Designing a nanobody against a Salegentibacter DUF1059 protein

The target, a DUF1059 domain-containing protein from Salegentibacter: MKVYHCRDAGFECKLEIHGDDKEEILRLAEIHALKVHGQEPSDQMREDMERLVRNEKHSPADDVKMNQ

The starting nanobody: EVQLLESGGGLVQPGGSLRLSCAASGRISSDGMVGWFRQAPGKGREFVATILLKTGVTYYGDSVKGRFTISRDNSKNTAYLQMNSLRAEDTAVYYCAADENKDILPSDPNVYAYWGQGTQVTVSS

Residues are numbered sequentially along each chain, without an antibody numbering scheme. All structures and binding effects described here are computed, and none is measured.

The site has two main parts. A target strand running from Glu16 to Gly19 forms backbone hydrogen bonds with the nanobody's Thr58 in CDR2 and Tyr60 in the adjoining framework. A helical target surface carries the charged Glu24 and Arg27, followed by Leu28, Ile31, His32, Lys35 and Val36, and meets side chains from CDR2 and CDR3. Each candidate is made from the best design so far and compared with it.

1. Y59F+D103E ranks far worse than the starting design. The nanobody's Tyr59 in CDR2 lies against target Leu15, Ile17, Leu28 and His32 and hydrogen-bonds to the histidine, while its Asp103 in CDR3 forms a salt bridge with target Arg27. Phenylalanine removes the hydroxyl and glutamate lengthens the acid, but no reliable binding mode emerges, and either could be responsible.

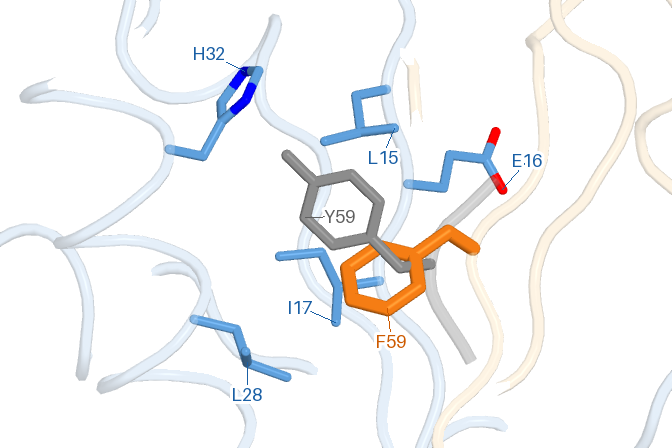
Y59F beside target Leu15, Ile17, Leu28 and His32, with the old side chain in gray, the new one in orange and target residues in blue. These views use one predicted model apiece and draw its polar contacts as dashes; the description keeps to bonds found in a majority of the models.

2. D103Q gives a large predicted loss. Glutamine stays polar, but it is longer than aspartate and lacks the charge that pairs with target Arg27. The complex cannot be modelled with confidence, so a role for either charge or length is only an inference.

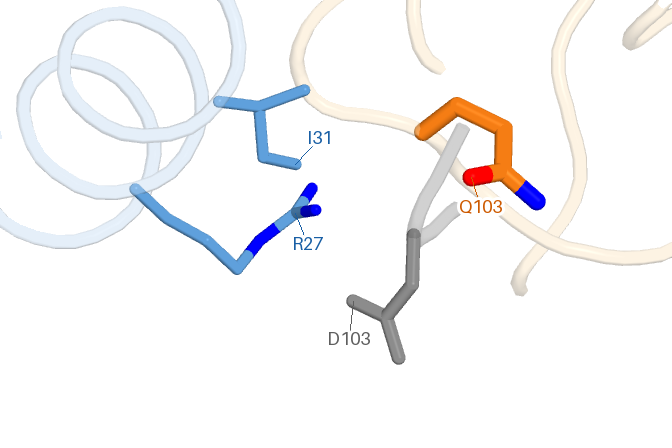
D103Q laid onto the earlier design's pose, near target Arg27 and Ile31.

3. With D103F, the design ranks far worse. An aromatic ring could in principle lie along target Arg27 or Ile31, but no dependable pose supports that. A bulky nonpolar group appears to be a poor substitute for the small acid in this loop.

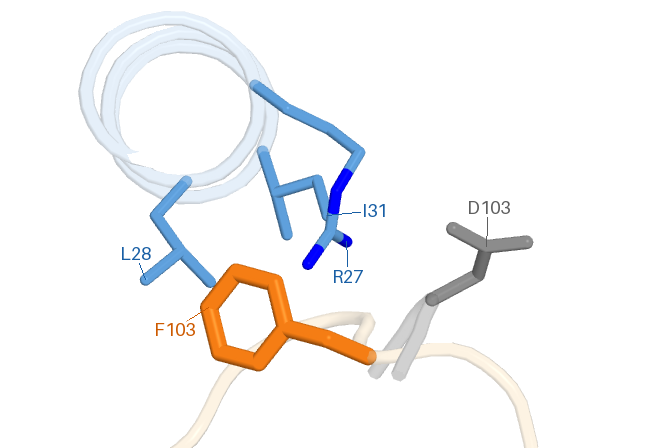
D103F laid onto the earlier design's pose, near target Arg27, Leu28 and Ile31.

4. Y59N+L105F brings a large predicted loss. Leu105 in CDR3 normally rests against target Ile31, His32, Lys35 and Val36. Phenylalanine may crowd that helical patch, and asparagine at 59 gives up the ring's broad surface. The candidate's placement is uncertain, and the two effects cannot be separated.

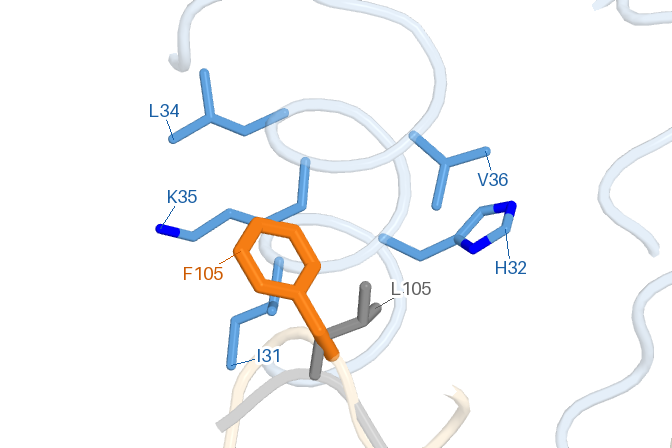
L105F laid onto the earlier design's pose, by target Ile31, His32, Lys35 and Val36.

5. K102W ranks far worse. Lys102 in CDR3 forms a salt bridge with target Glu24 and, despite their like charges, lies against target Arg27, to which its backbone hydrogen-bonds. Tryptophan removes the charge and adds rigid bulk, either of which might explain why no convincing complex is found.

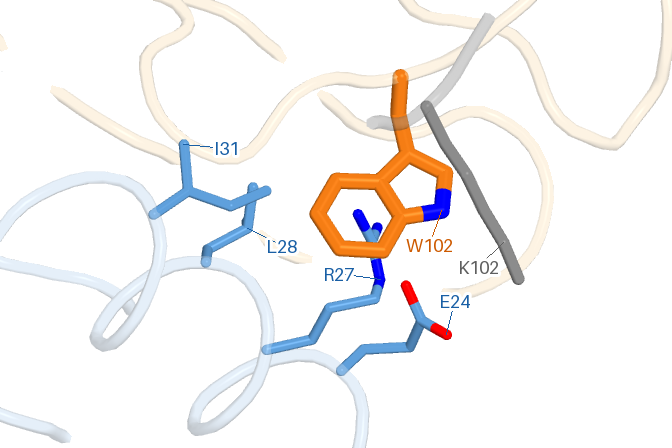
K102W laid onto the earlier design's pose, near target Glu24, Arg27, Leu28 and Ile31.

6. A large predicted loss follows V57A. Val57 in CDR2 makes a hydrophobic contact with target Ile25, and alanine is probably too short to keep it. The modelled binding mode is too uncertain to confirm this.

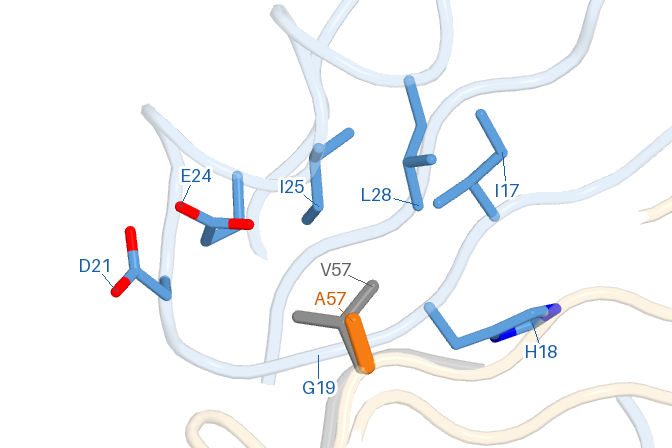
V57A laid onto the earlier design's pose, near target Ile17, Glu24, Ile25 and Leu28.

7. L52F+Y59G ranks far worse. Both original CDR2 side chains touch target Leu28. The pair enlarges one and deletes the other, and glycine may also loosen the backbone beside the target strand. No trustworthy pose results, and neither replacement can be singled out.

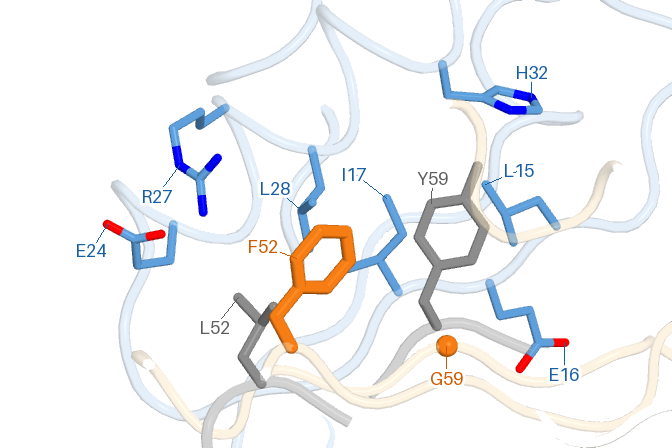
L52F+Y59G with target Leu15, Ile17, Glu24, Leu28 and His32.

8. For T55A+Y59F, the predicted loss is large. Thr55 in CDR2 sits against target Asp21 and Glu24, where alanine offers less surface and no hydroxyl, and Phe59 cannot hydrogen-bond to target His32. The complex is again poorly defined. Both candidates containing Y59F fare badly, which casts suspicion on the missing tyrosine hydroxyl, but each carries another replacement.

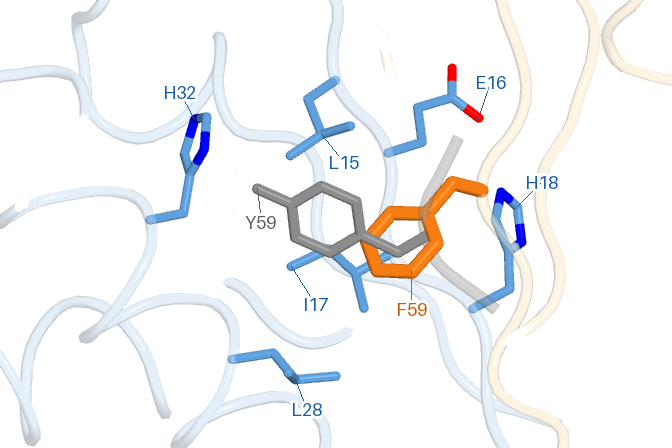
Y59F with target Leu15, Ile17, His18, Leu28 and His32.

9. T58I ranks better and becomes the best design so far. Ile58 keeps the backbone hydrogen bond to target His18, which needs no particular side chain, and the nanobody's neighbouring Val57 now also touches target Glu24. Isoleucine is branched like threonine and suits an extended backbone, so it may help settle CDR2, although it makes no new contact of its own.

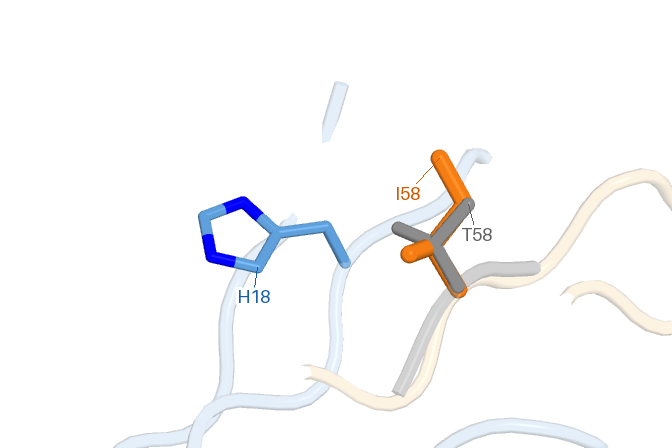
T58I beside target His18.

10. P106I, made on the design carrying Ile58, produces a large predicted loss. Pro106 in CDR3 leans on target Leu28. Isoleucine is also nonpolar, yet the nanobody finds no reliable placement, suggesting that proline's compact ring or its restraint on the loop matters.

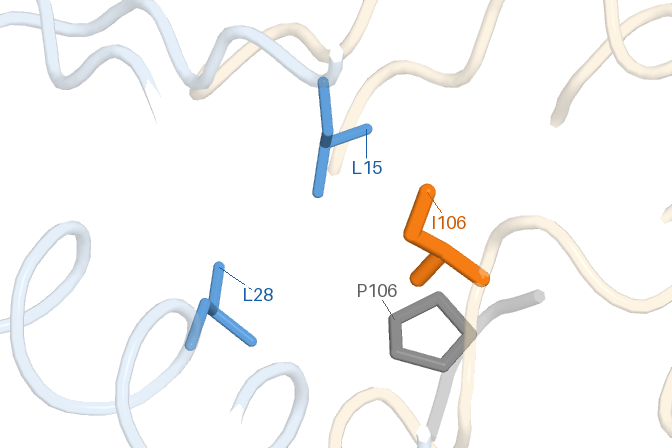
P106I near target Leu15 and Leu28.

11. Y59W ranks far worse. Tryptophan remains aromatic, but it may be too large for the space among target Leu15, Ile17 and Leu28, and it cannot present tyrosine's hydroxyl to target His32. With no dependable pose, the cause stays open, though here the loss belongs to position 59 alone.

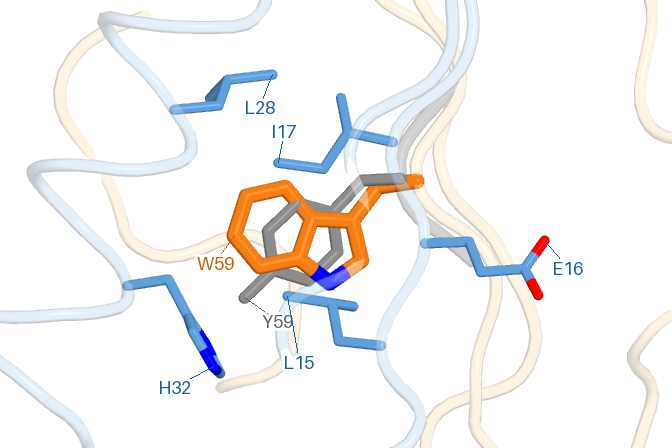
Y59W among target Leu15, Ile17, Leu28 and His32.

12. D103L leads to a large predicted loss. The salt bridge to target Arg27 disappears, and leucine only grazes that residue and target Ile31. Since glutamine and phenylalanine also fare badly, aspartate's small size, charge or influence on loop shape may each contribute.

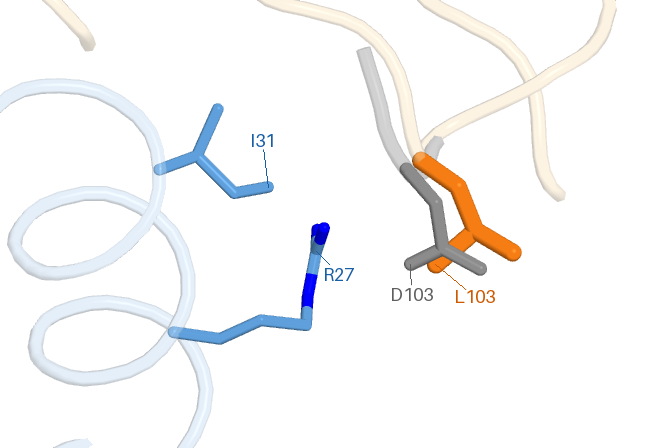
D103L near target Arg27 and Ile31.

13. Y59H+P106A ranks far worse. Both replacements shrink side chains that meet target Leu28, one from CDR2 and the other from CDR3. Thinner hydrophobic cover is a plausible cause, but the predicted arrangement is unreliable and the share of each is unknown.

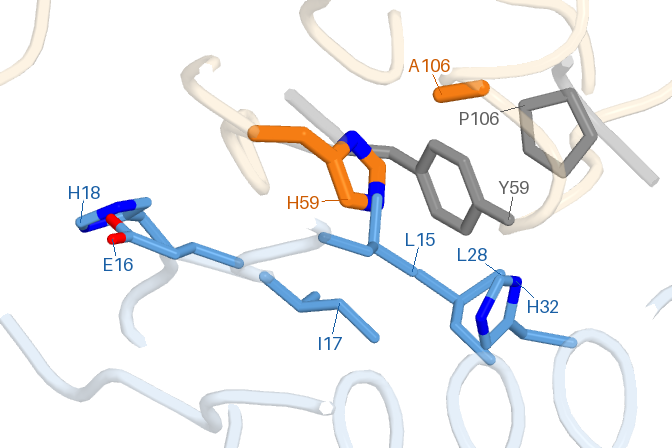
Y59H+P106A with target Leu15, Ile17, Leu28 and His32.

14. L52I+I58M yields a predicted gain, and both replacements are carried forward. Ile52 retains the contact with target Leu28 and adds one with target Glu24. The longer, flexible Met58 keeps the backbone bond to target His18 while also lying against that residue and target Met1. The nanobody's Lys102 now nestles against Glu24 as well. Broader packing probably helps, but neither replacement can take the credit alone.

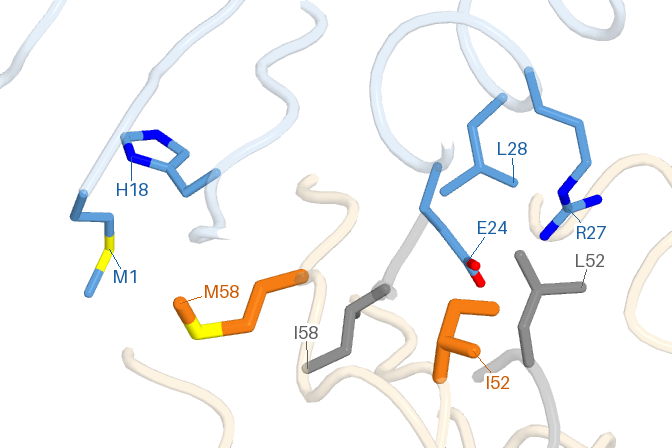
L52I+I58M with target Met1, His18, Glu24 and Leu28.

15. With I52W, the candidate ranks far worse. Trp52 still reaches target Leu28 but no longer touches target Glu24. In CDR3, Lys102 loses both its packing and its salt bridge with Glu24, and Leu105 loses contact with target His32. The large ring seems to disturb how the neighbouring loop sits on the helix.

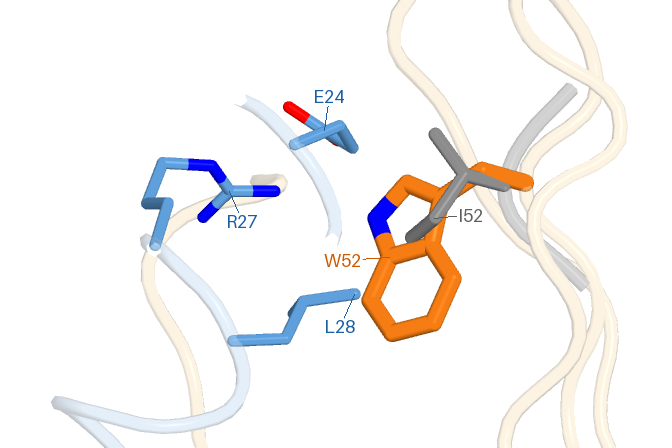
I52W near target Glu24, Arg27 and Leu28.

16. K102D results in a predicted loss. Asp102 keeps the backbone hydrogen bond to target Arg27 and gains a salt bridge with it, but now places a negative charge near target Glu24. The nanobody's Asp103 loses its own bridge to Arg27, and its Ile52 parts from Glu24. Reversing the charge apparently trades one repulsion for another while disrupting nearby contacts.

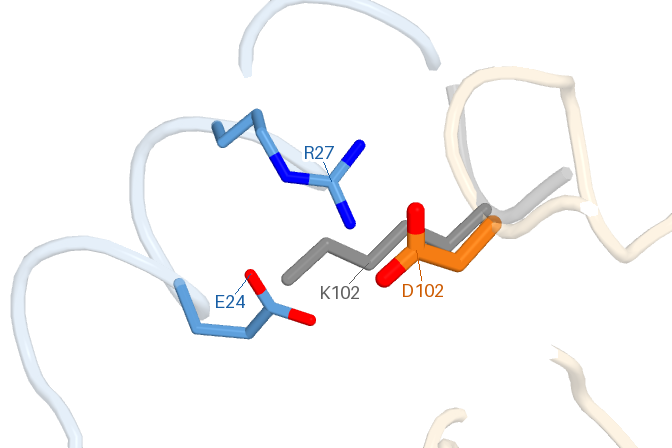
K102D with target Glu24 and Arg27.

17. I104G ranks better and is kept. This CDR3 position only brushes target Ile31, whether as isoleucine or glycine, and the salt bridge from nanobody Asp103 to target Arg27 is lost. The contacts do not explain the gain, though glycine might allow a more comfortable loop conformation.

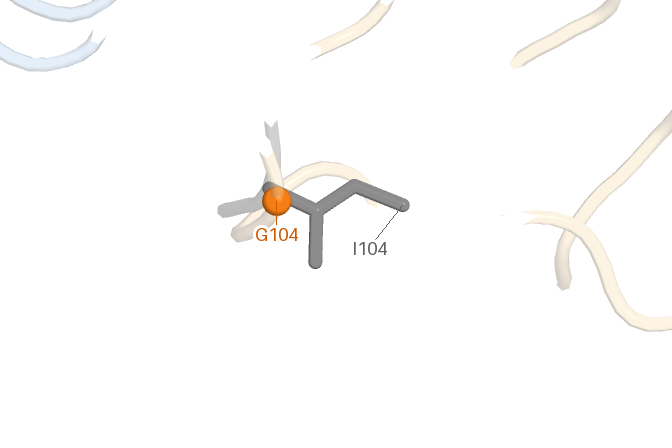
I104G, with no target residue close enough to be drawn.

The best design overall is candidate 17, which carries L52I+T58M+I104G relative to the start. It ranks far better than the starting nanobody, and its interface is predicted with confidence.

Its sequence: EVQLLESGGGLVQPGGSLRLSCAASGRISSDGMVGWFRQAPGKGREFVATIILKTGVMYYGDSVKGRFTISRDNSKNTAYLQMNSLRAEDTAVYYCAADENKDGLPSDPNVYAYWGQGTQVTVSS

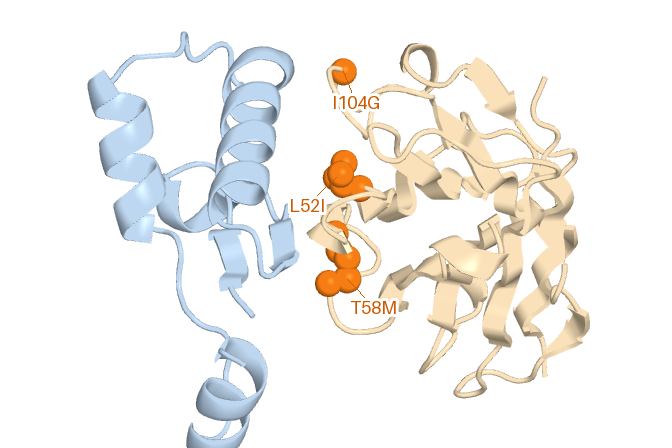
The whole final complex, with the target in pale blue, the nanobody in pale orange and the side chains changed by L52I+T58M+I104G as orange spheres.

The predictions favor a binder that pairs with the target strand and covers the adjacent hydrophobic surface. Along the strand, nanobody Met58 and Tyr60 make backbone hydrogen bonds to target His18 and Glu16, while framework Asp62 bonds to the backbone of target Lys14 and Leu15. Position 58 accepts nonpolar side chains, with methionine adding packing. Tyrosine is favored at 59, where it spans target Leu15, Ile17 and Leu28 and hydrogen-bonds to His32.

Against the helix, the predictions favor modestly sized aliphatic side chains: nanobody Ile52 and Pro106 on target Leu28, Val57 on target Ile25, and Leu105 on the target patch from Ile31 to Val36. Target Glu24 is met by a hydrogen bond from nanobody Thr55 and the positive charge of Lys102. Glycine is preferred to isoleucine at 104. Aspartate remains the favored residue at 103, although the final design lacks its salt bridge, so that bond alone is unlikely to explain the preference.

The changes to avoid, on these predictions, are tryptophan at nanobody positions 52, 59 or 102, an acid at 102, larger neutral residues at 103, trimming Val57, and exchanging Pro106 for a bulkier branched side chain.